An exposed strand poses a particular chemical problem: its backbone needs hydrogen-bonding partners, while its mixed nonpolar and charged side chains each need a suitable neighbor. This site on 7-carboxy-7-deazaguanine synthase from Magnetococcales presents such a strand, flanked by helices and loops, to a 72-residue minibinder. All structures and effects on binding here are computed, not measured.

Target sequence: MRFSGCPLACPWCDEPKHRDPALAEQVTVEELSQRIQALAPLCRNLLLTGGEPLAVANLQTFIDHFKQAGYWIAMESSGVGGPVPEGLDWLTLSPKTALDEELLMRANELKFIGGTDMSDAQWSRIEALGAQHPLVWLQPRAIGDKPDPAAARACIQRIQSSSGNVRLSIQSHKYLGIQ

Starting binder: NKPIEYQITVYEEVDGVYYQASAEYESNLNIIYVEVLDAELSDDGKVLTADLELEALDGSSEEVRIDFPLPQ

Predicted structure:
């Protein structure tokens, strides 16, 4: 277990109702904070995800506000789009391109999407990172919101044929209720 | 074959707020799918407990109850 987040309230979260950039740009950090705390009063964890959080212009100001409010903040990012901010409690990188080794070592975990199209060269690179980094995950590519058994089989076969430290990640596509 | 170490991540949307929690789970099954059957947040908000259905590549499934400690 790593974190629980509240992605509803930021323009870089993967929340459909925040797809209007003009509305998102009009919301102050204080208004966003009040909304988040009202909707989830027991939650002091925030996950920054969705599009690309590093591409958001006021990201550092947003983080500073929520850290001062006592939040634990995690971010999932490709590592591209802007500088990684200060104040994150947890950083997950999912690189789509080659990243500097310094940036890779800064991340608390690395996550890679894989499937039947993953070449031996791509796997060898991921496996090598698993030998250097304490938390490297391979996640099977999905088809929309459904599992792809072929991708899952390919990822499992890579993991089981390896003496490395790469582990599997799987996600639910729907959570039916918190009670 | 040795057991596989998984990171299981569950998602929940309640009244427009997304919750995400992860836990490690070790299994001999080749798990490809996770469905949340039920979940409950502890009174202090520090642990999410979920009943999950895990489906494997061979079509078999199992139900498990997993605690997802939330970061503080």
């Amino acid at each position: 277990m790593r974190f629980s987040g509240c992605p509803l309230a930021c323009p870089w979260c993967d929340e459909p109702k925040h797809r209007d950039p003009a509305l998102a740009e009009q919301v102050t950090v204080e208004e966003l904070s009040q909304r988040i705390q009202a909707l989830a009063p027991l939650c002091r964890n925030l996950l920054l995800t969705g599009g690309e959080p590093l591409a958001v212009a006021n990201l550092q100001t947003f983080i500073d506000h929520f850290k001062q409010a006592g939040y634990w903040i995690a971010m999932e990012s490709s590592g591209v789009g802007g500088p990684v901010p200060e104040g994150l409690d947890w950083l997950t990188l999912s690189p789509k391109t080659a990243l500097d080794e310094e940036l890779l070592m800064r991340a608390n975990e690395l996550k890679f999407i894989g499937g039947t199209d993953m070449s031996d060269a791509q796997w060898s690179r991921i496996e090598a990172l698993g030998a250097q980094h304490p938390l490297v995950w391979l996640q099977p590519r999905a088809i929309g919101d459904k599992p792809d058994p072929a991708a899952a089989r390919a990822c499992i076969q890579r993991i089981q044929s390896s003496s490395g430290n790469v582990r599997l990640s799987i996600q639910s596509h729907k959570y039916l209720g918190i009670q | 074959n040795k057991p596989i170490e998984y990171q299981i991540t569950v998602y929940e949307e309640v009244d427009g707020v997304y919750y995400q929690a992860s836990a490690e789970y070790e299994s001999n099954l080749n798990i490809i799918y996770v469905e949340v059957l039920d979940a409950e947040l502890s009174d202090d908000g520090k642990v999410l407990t979920a009943d999950l259905e895990l489906e494997a590549l061979d079509g078999s499934s199992e139900e498990v109850r997993i605690d997802f400690p939330l970061p503080q």

At the outset, the binder's first strand pairs through Glu5, Gln7 and Thr9 with the backbone of target Leu168, Ile170 and Ser172. Binder Glu5 and Glu24 form salt bridges with target Arg167, and binder Val17, in the second strand, rests against target Leu39 and Ala40. Each step mutates the incumbent, the best binder so far, and is judged against it.

## Step 1: Positions 10 and 23

Val10 to Asn, with Ala23 to Leu, is predicted to be neutral. In the first strand, Val10 only grazes target Ser172. Asn10 hydrogen-bonds to that serine and to the backbone of target Lys174 and Leu176, while second-strand Leu23 brushes target Arg2. Losses elsewhere, including the salt bridge from binder Glu24 to target Arg167, may offset the new bonds. Neither mutation is kept.

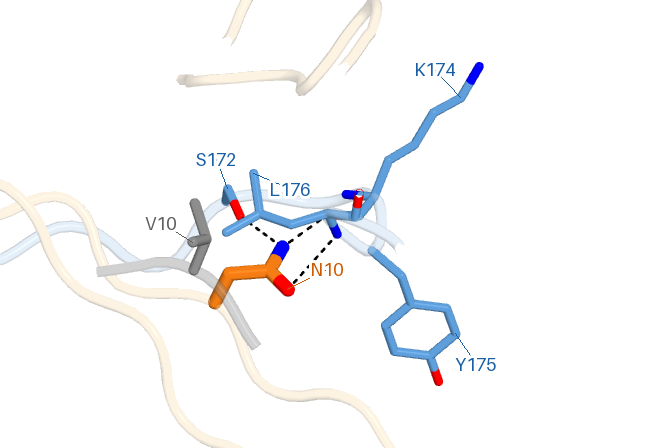
Val10 to Asn, with the old side chain gray, the new one orange, and target Ser172, Lys174, Tyr175 and Leu176 blue. In every panel, a dashed line is a polar contact in that particular model; the text follows the consensus of the predictions, so the two can differ.

## Step 2: Positions 36 and 39

Together, Val36 to Ile and Ala39 to Met have a neutral predicted effect. Both lie in the third strand. Ile36 exchanges valine's scattered light contacts for firmer packing against target Ser172, while Met39 loses alanine's faint touch on target Ile178. The added bulk finds little to hold, and the starting design stays.

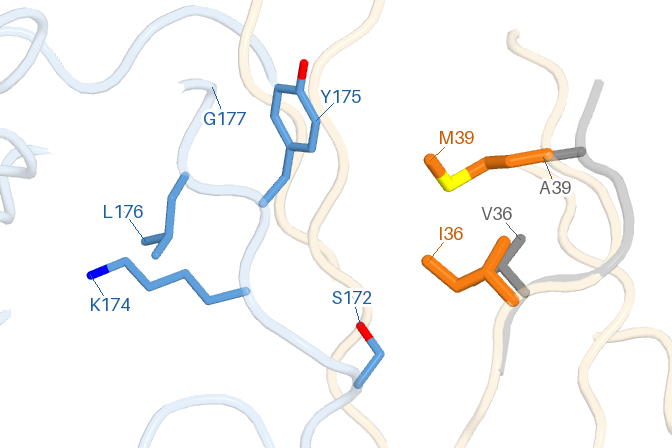
Val36 to Ile and Ala39 to Met, with target Ser172 and Lys174 through Gly177.

## Step 3: Positions 4 and 12

The prediction for Ile4 to Val plus Glu12 to Gln, both in the first strand, is neutral. Val4 retains contact with target Gln160 and adds Leu168. Gln12 gives up glutamate's packing against target Tyr175 and Gly177 and its hydrogen bond to the Gly177 backbone. Those contacts seem either dispensable or compensated, and the pair is set aside.

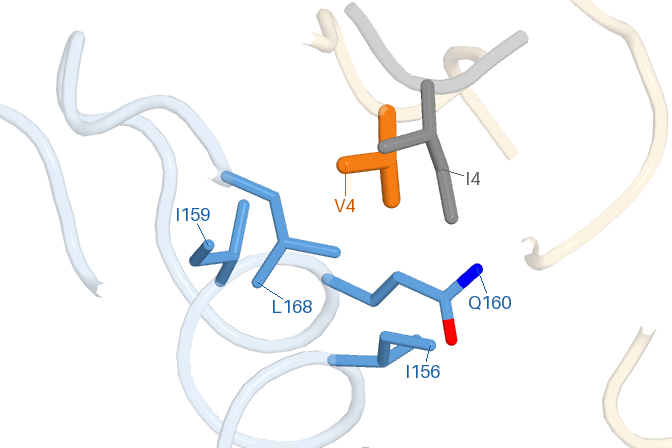
Ile4 to Val, with target Ile156, Ile159, Gln160 and Leu168.

## Step 4: Positions 11 and 69

Changing Tyr11 to Gly and Pro69 to Glu is predicted to be neutral. First-strand position 11 hydrogen-bonds to target Ser172 through its backbone, which glycine can do without a side chain. Position 69, in the fifth strand, has no stable target contact in either form. The incumbent is unchanged.

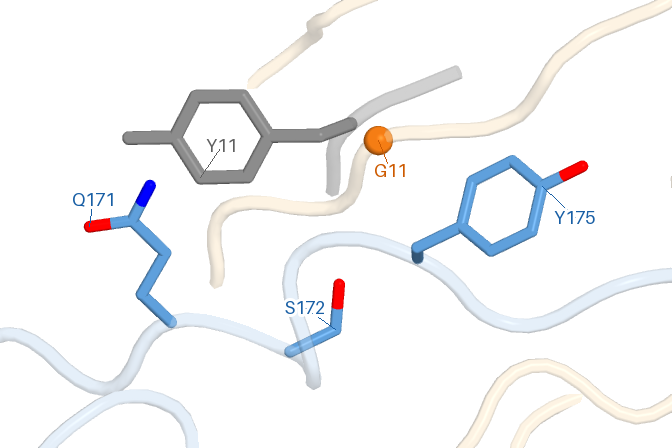
Tyr11 to Gly, with target Gln171, Ser172 and Tyr175.

## Step 5: Position 48

Leu48 to Tyr is neutral in the prediction. This fourth-strand leucine only skims target Ile178, and the larger aromatic ring finds no lasting partner. The position appears peripheral, and leucine remains.

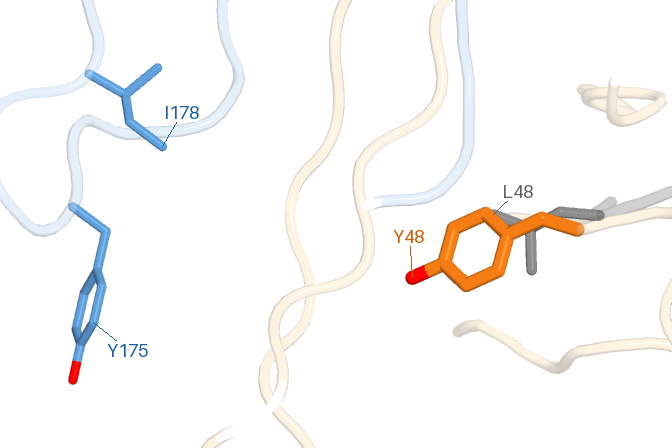
Leu48 to Tyr, with target Tyr175 and Ile178.

## Step 6: Position 18

Tyr18 to Pro is predicted to be strongly beneficial. The second-strand tyrosine has only marginal contact with target Gly5, and proline makes no steady contact in this model. Elsewhere, binder Tyr11 gains packing against target Lys174. These contacts do not explain so large an effect. Proline may favor a useful backbone shape, or removing the bulky ring may ease the fit. The Pro18 variant becomes the incumbent.

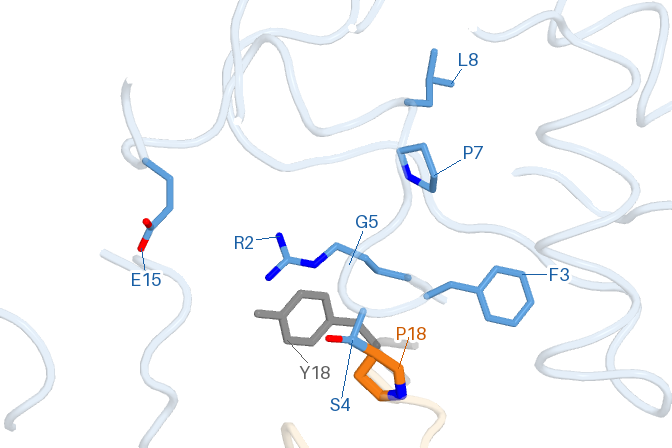
Tyr18 to Pro, with target residues including Ser4, Gly5, Pro7 and Leu8.

## Step 7: Positions 1 and 47

Combining Asn1 to Gln with Val47 to Thr is predicted to be beneficial. At the binder's terminus, the longer Gln1 reaches target Gln160, where asparagine has no stable partner. The backbone of binder Lys2 gains a hydrogen bond to that same residue, and binder Gln7 gains one to target Glu109. Fourth-strand position 47 stays out of steady contact. This points toward Gln1, though neither mutation is tested alone. Both carry forward alongside Pro18.

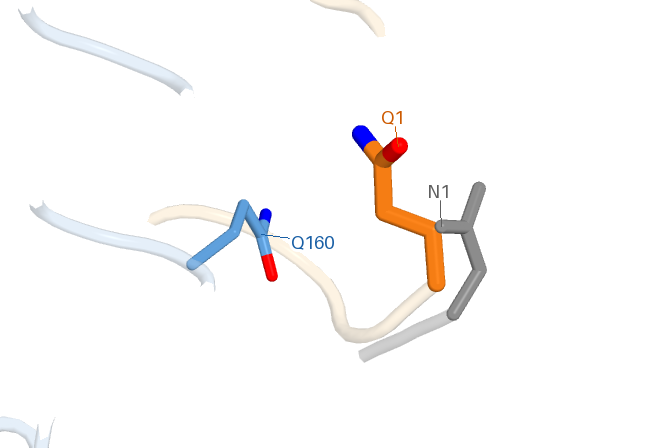
Asn1 to Gln, with target Gln160.

## Step 8: Positions 22 and 32

For Ser22 to Phe with Ile32 to Val, the predicted effect is deleterious. In the second strand, Phe22 lies against target Arg2 and Phe3, whereas serine only brushes Arg2 and Ser4. Third-strand Val32 keeps contact with target Ala152 and adds Pro149. However, binder Gln7 loses its hydrogen bond to target Glu109. The extra packing may come at the expense of polar fit, but the cost cannot be assigned to either mutation. Both are dropped.

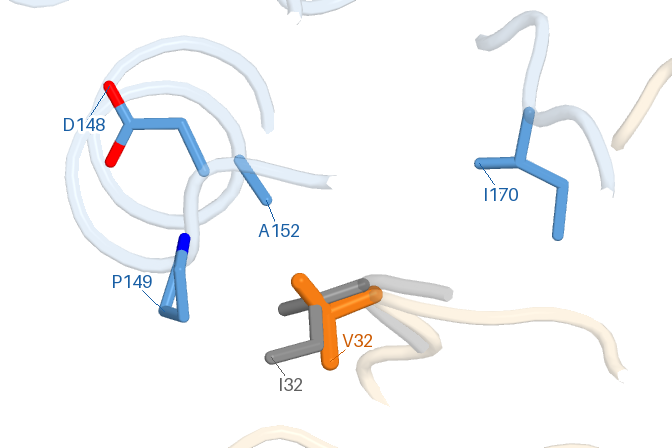
Ile32 to Val, with target Asp148, Pro149, Ala152 and Ile170.

## Step 9: Position 44

Asp44 to Trp is predicted to be neutral. The loop aspartate grazes target Leu42, and tryptophan makes no persistent contact. A nearby leucine is apparently not enough to give a large ring a place to settle, so Asp44 stays.

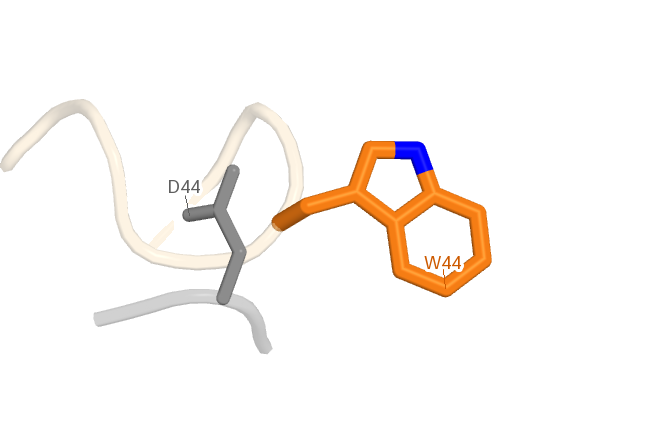
Asp44 to Trp, with no target residue close enough to be drawn.

## Step 10: Position 11

Mutating Tyr11 to His gives a neutral prediction. In the incumbent, Tyr11 hydrogen-bonds to target Gln171 and leans on both Gln171 and Lys174. Histidine, a smaller polar ring, loses the Gln171 packing but preserves the rest, along with the backbone bond to target Ser172. It seems an adequate substitute with no advantage, and tyrosine is retained.

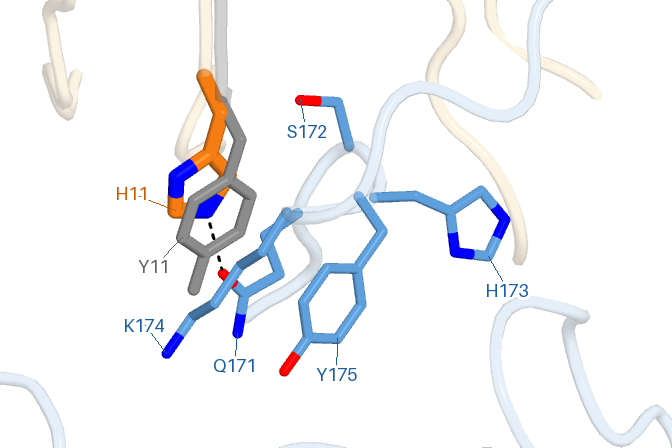
Tyr11 to His, with target Gln171 through Tyr175.

## Step 11: Position 19

Tyr19 to Ser is predicted to be deleterious. The second-strand tyrosine sits against target Cys6; serine instead contacts target Phe3, and the binder shifts position. Packing also disappears between binder Gln20 and target Pro7, and between binder Val34 and target Gln171. The ring may help set the binder's orientation in a way that a small hydroxyl side chain cannot. Tyr19 stays.

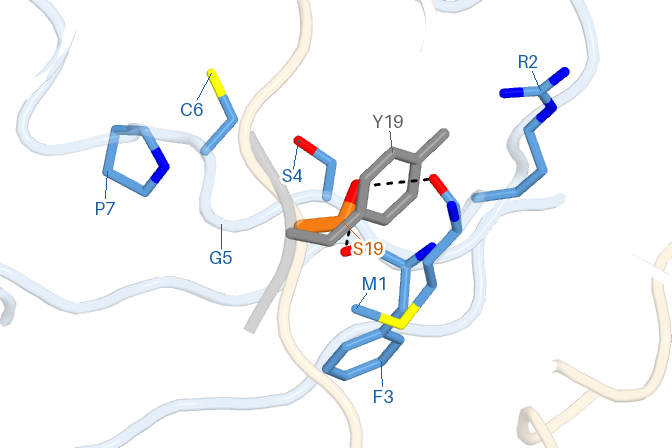
Tyr19 to Ser, with target Met1 through Pro7.

## Step 12: Position 11

With Tyr11 to Arg, the predicted outcome is neutral. Arginine keeps the hydrogen bond to target Gln171 and the backbone bond to target Ser172, but loses the ring's packing. Binder Gln20 and Val34 shed the same contacts as in the previous step, suggesting that those losses alone do not account for the serine's penalty. The incumbent holds.

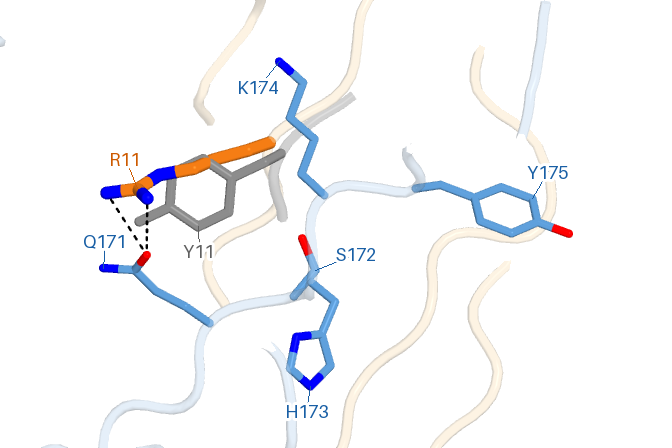
Tyr11 to Arg, with target Gln171 through Tyr175.

## Step 13: Position 5

Glu5 to Tyr has a deleterious predicted effect. This first-strand glutamate pairs its negative charge with target Arg167. Tyrosine packs against that arginine and target Trp137, and makes a backbone hydrogen bond with target Leu168, but cannot form the salt bridge. Binder Glu24 loses its bridge to Arg167 as well. Charge pairing appears to be worth more here than aromatic surface, and Glu5 is kept.

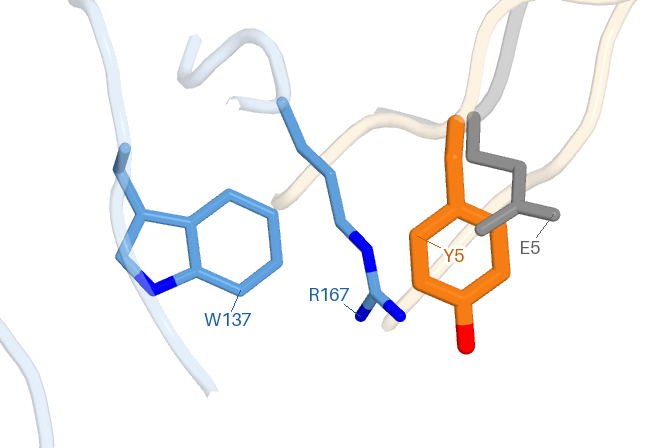
Glu5 to Tyr, with target Trp137 and Arg167.

## Step 14: Positions 11 and 17

Tyr11 to Phe, paired with Val17 to Asn, is predicted to be deleterious. Lacking the hydroxyl, Phe11 loses the hydrogen bond to target Gln171 while keeping its other contacts. Val17 nestles against nonpolar target Leu8, Leu39 and Ala40, whereas polar Asn17 only skims Ala40, Pro41 and Leu42. Nearby, binder Tyr19 lets go of target Cys6, and binder Gln20 of target Leu47. Given the tolerance seen at position 11, Asn17 is the likelier cause, although it is not isolated. Neither mutation is adopted.

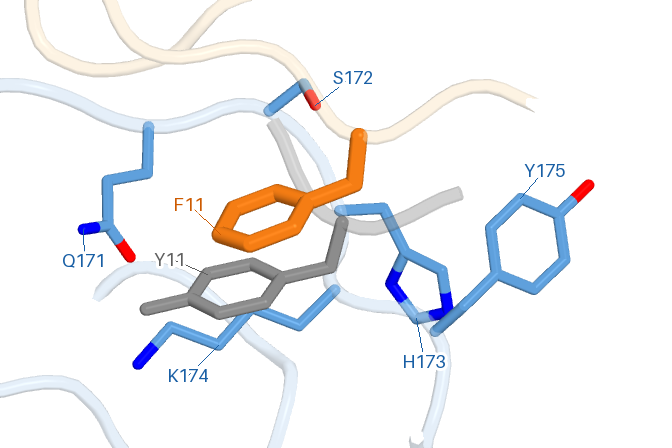
Tyr11 to Phe, with target Gln171 through Tyr175.

## Step 15: Position 8

Ile8 to Asp is predicted to be strongly deleterious. Isoleucine touches target Ile170 only lightly, yet with aspartate the binder can no longer be placed reliably. That small contact cannot explain the result. Position 8 lies between binder Gln7 and Thr9, which pair with the target backbone, so a charged residue that is a poor strand former may disrupt the pairing or the binder's own fold. Ile8 stays.

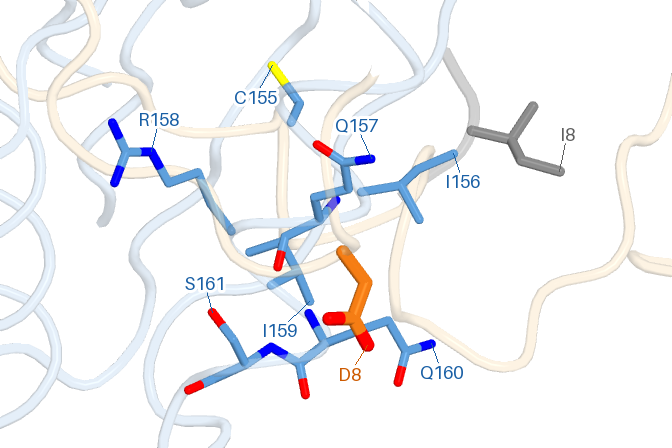
Ile8 to Asp, with the variant laid onto the incumbent's pose and target Cys155 through Ser161 drawn.

## The resulting binder

The best design comes from step 7 and carries Asn1 to Gln, Tyr18 to Pro and Val47 to Thr. Together these are predicted to be strongly beneficial relative to the start. The interface is modelled with confidence, and in it Pro18 rests against target Pro7 and Leu8.

Final binder: QKPIEYQITVYEEVDGVPYQASAEYESNLNIIYVEVLDAELSDDGKTLTADLELEALDGSSEEVRIDFPLPQ

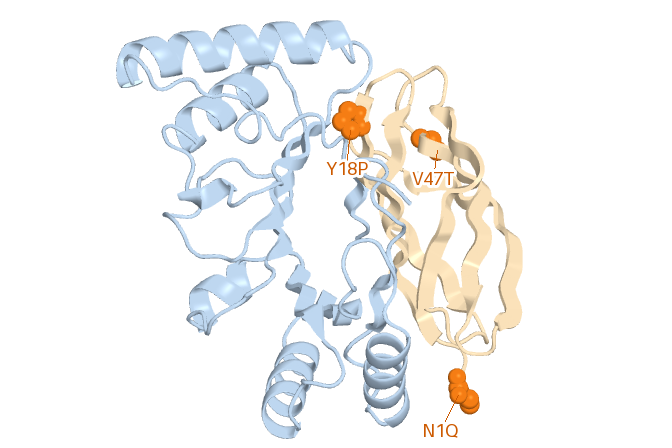
The whole final complex, with the target pale blue, the binder pale orange and the side chains that differ from the start as orange spheres.

## What this target wants

The predictions favor a binder strand that pairs through positions 7 and 9 with the backbone of target Leu168, Ile170 and Ser172, with nonpolar Ile8 between them. Binder Gln7 also supplies an amide for hydrogen bonds to target Glu109, Lys111 and Ser169, while acidic Glu5 and Glu24 complement target Arg167.

In the binder's second strand, they favor a nonpolar residue at 17, a large ring at 19 and especially proline at 18. Binder Gln1, beside target Gln160, is favored in combination with Thr47. Position 11 accepts varied side chains, all of which keep its backbone hydrogen bond.

The models argue against aspartate at binder position 8, serine at 19, trading the charge at 5 for a ring, and the pairs Phe22 with Val32 and Phe11 with Asn17. Extra bulk at peripheral positions 39, 44 and 48 brings no predicted gain.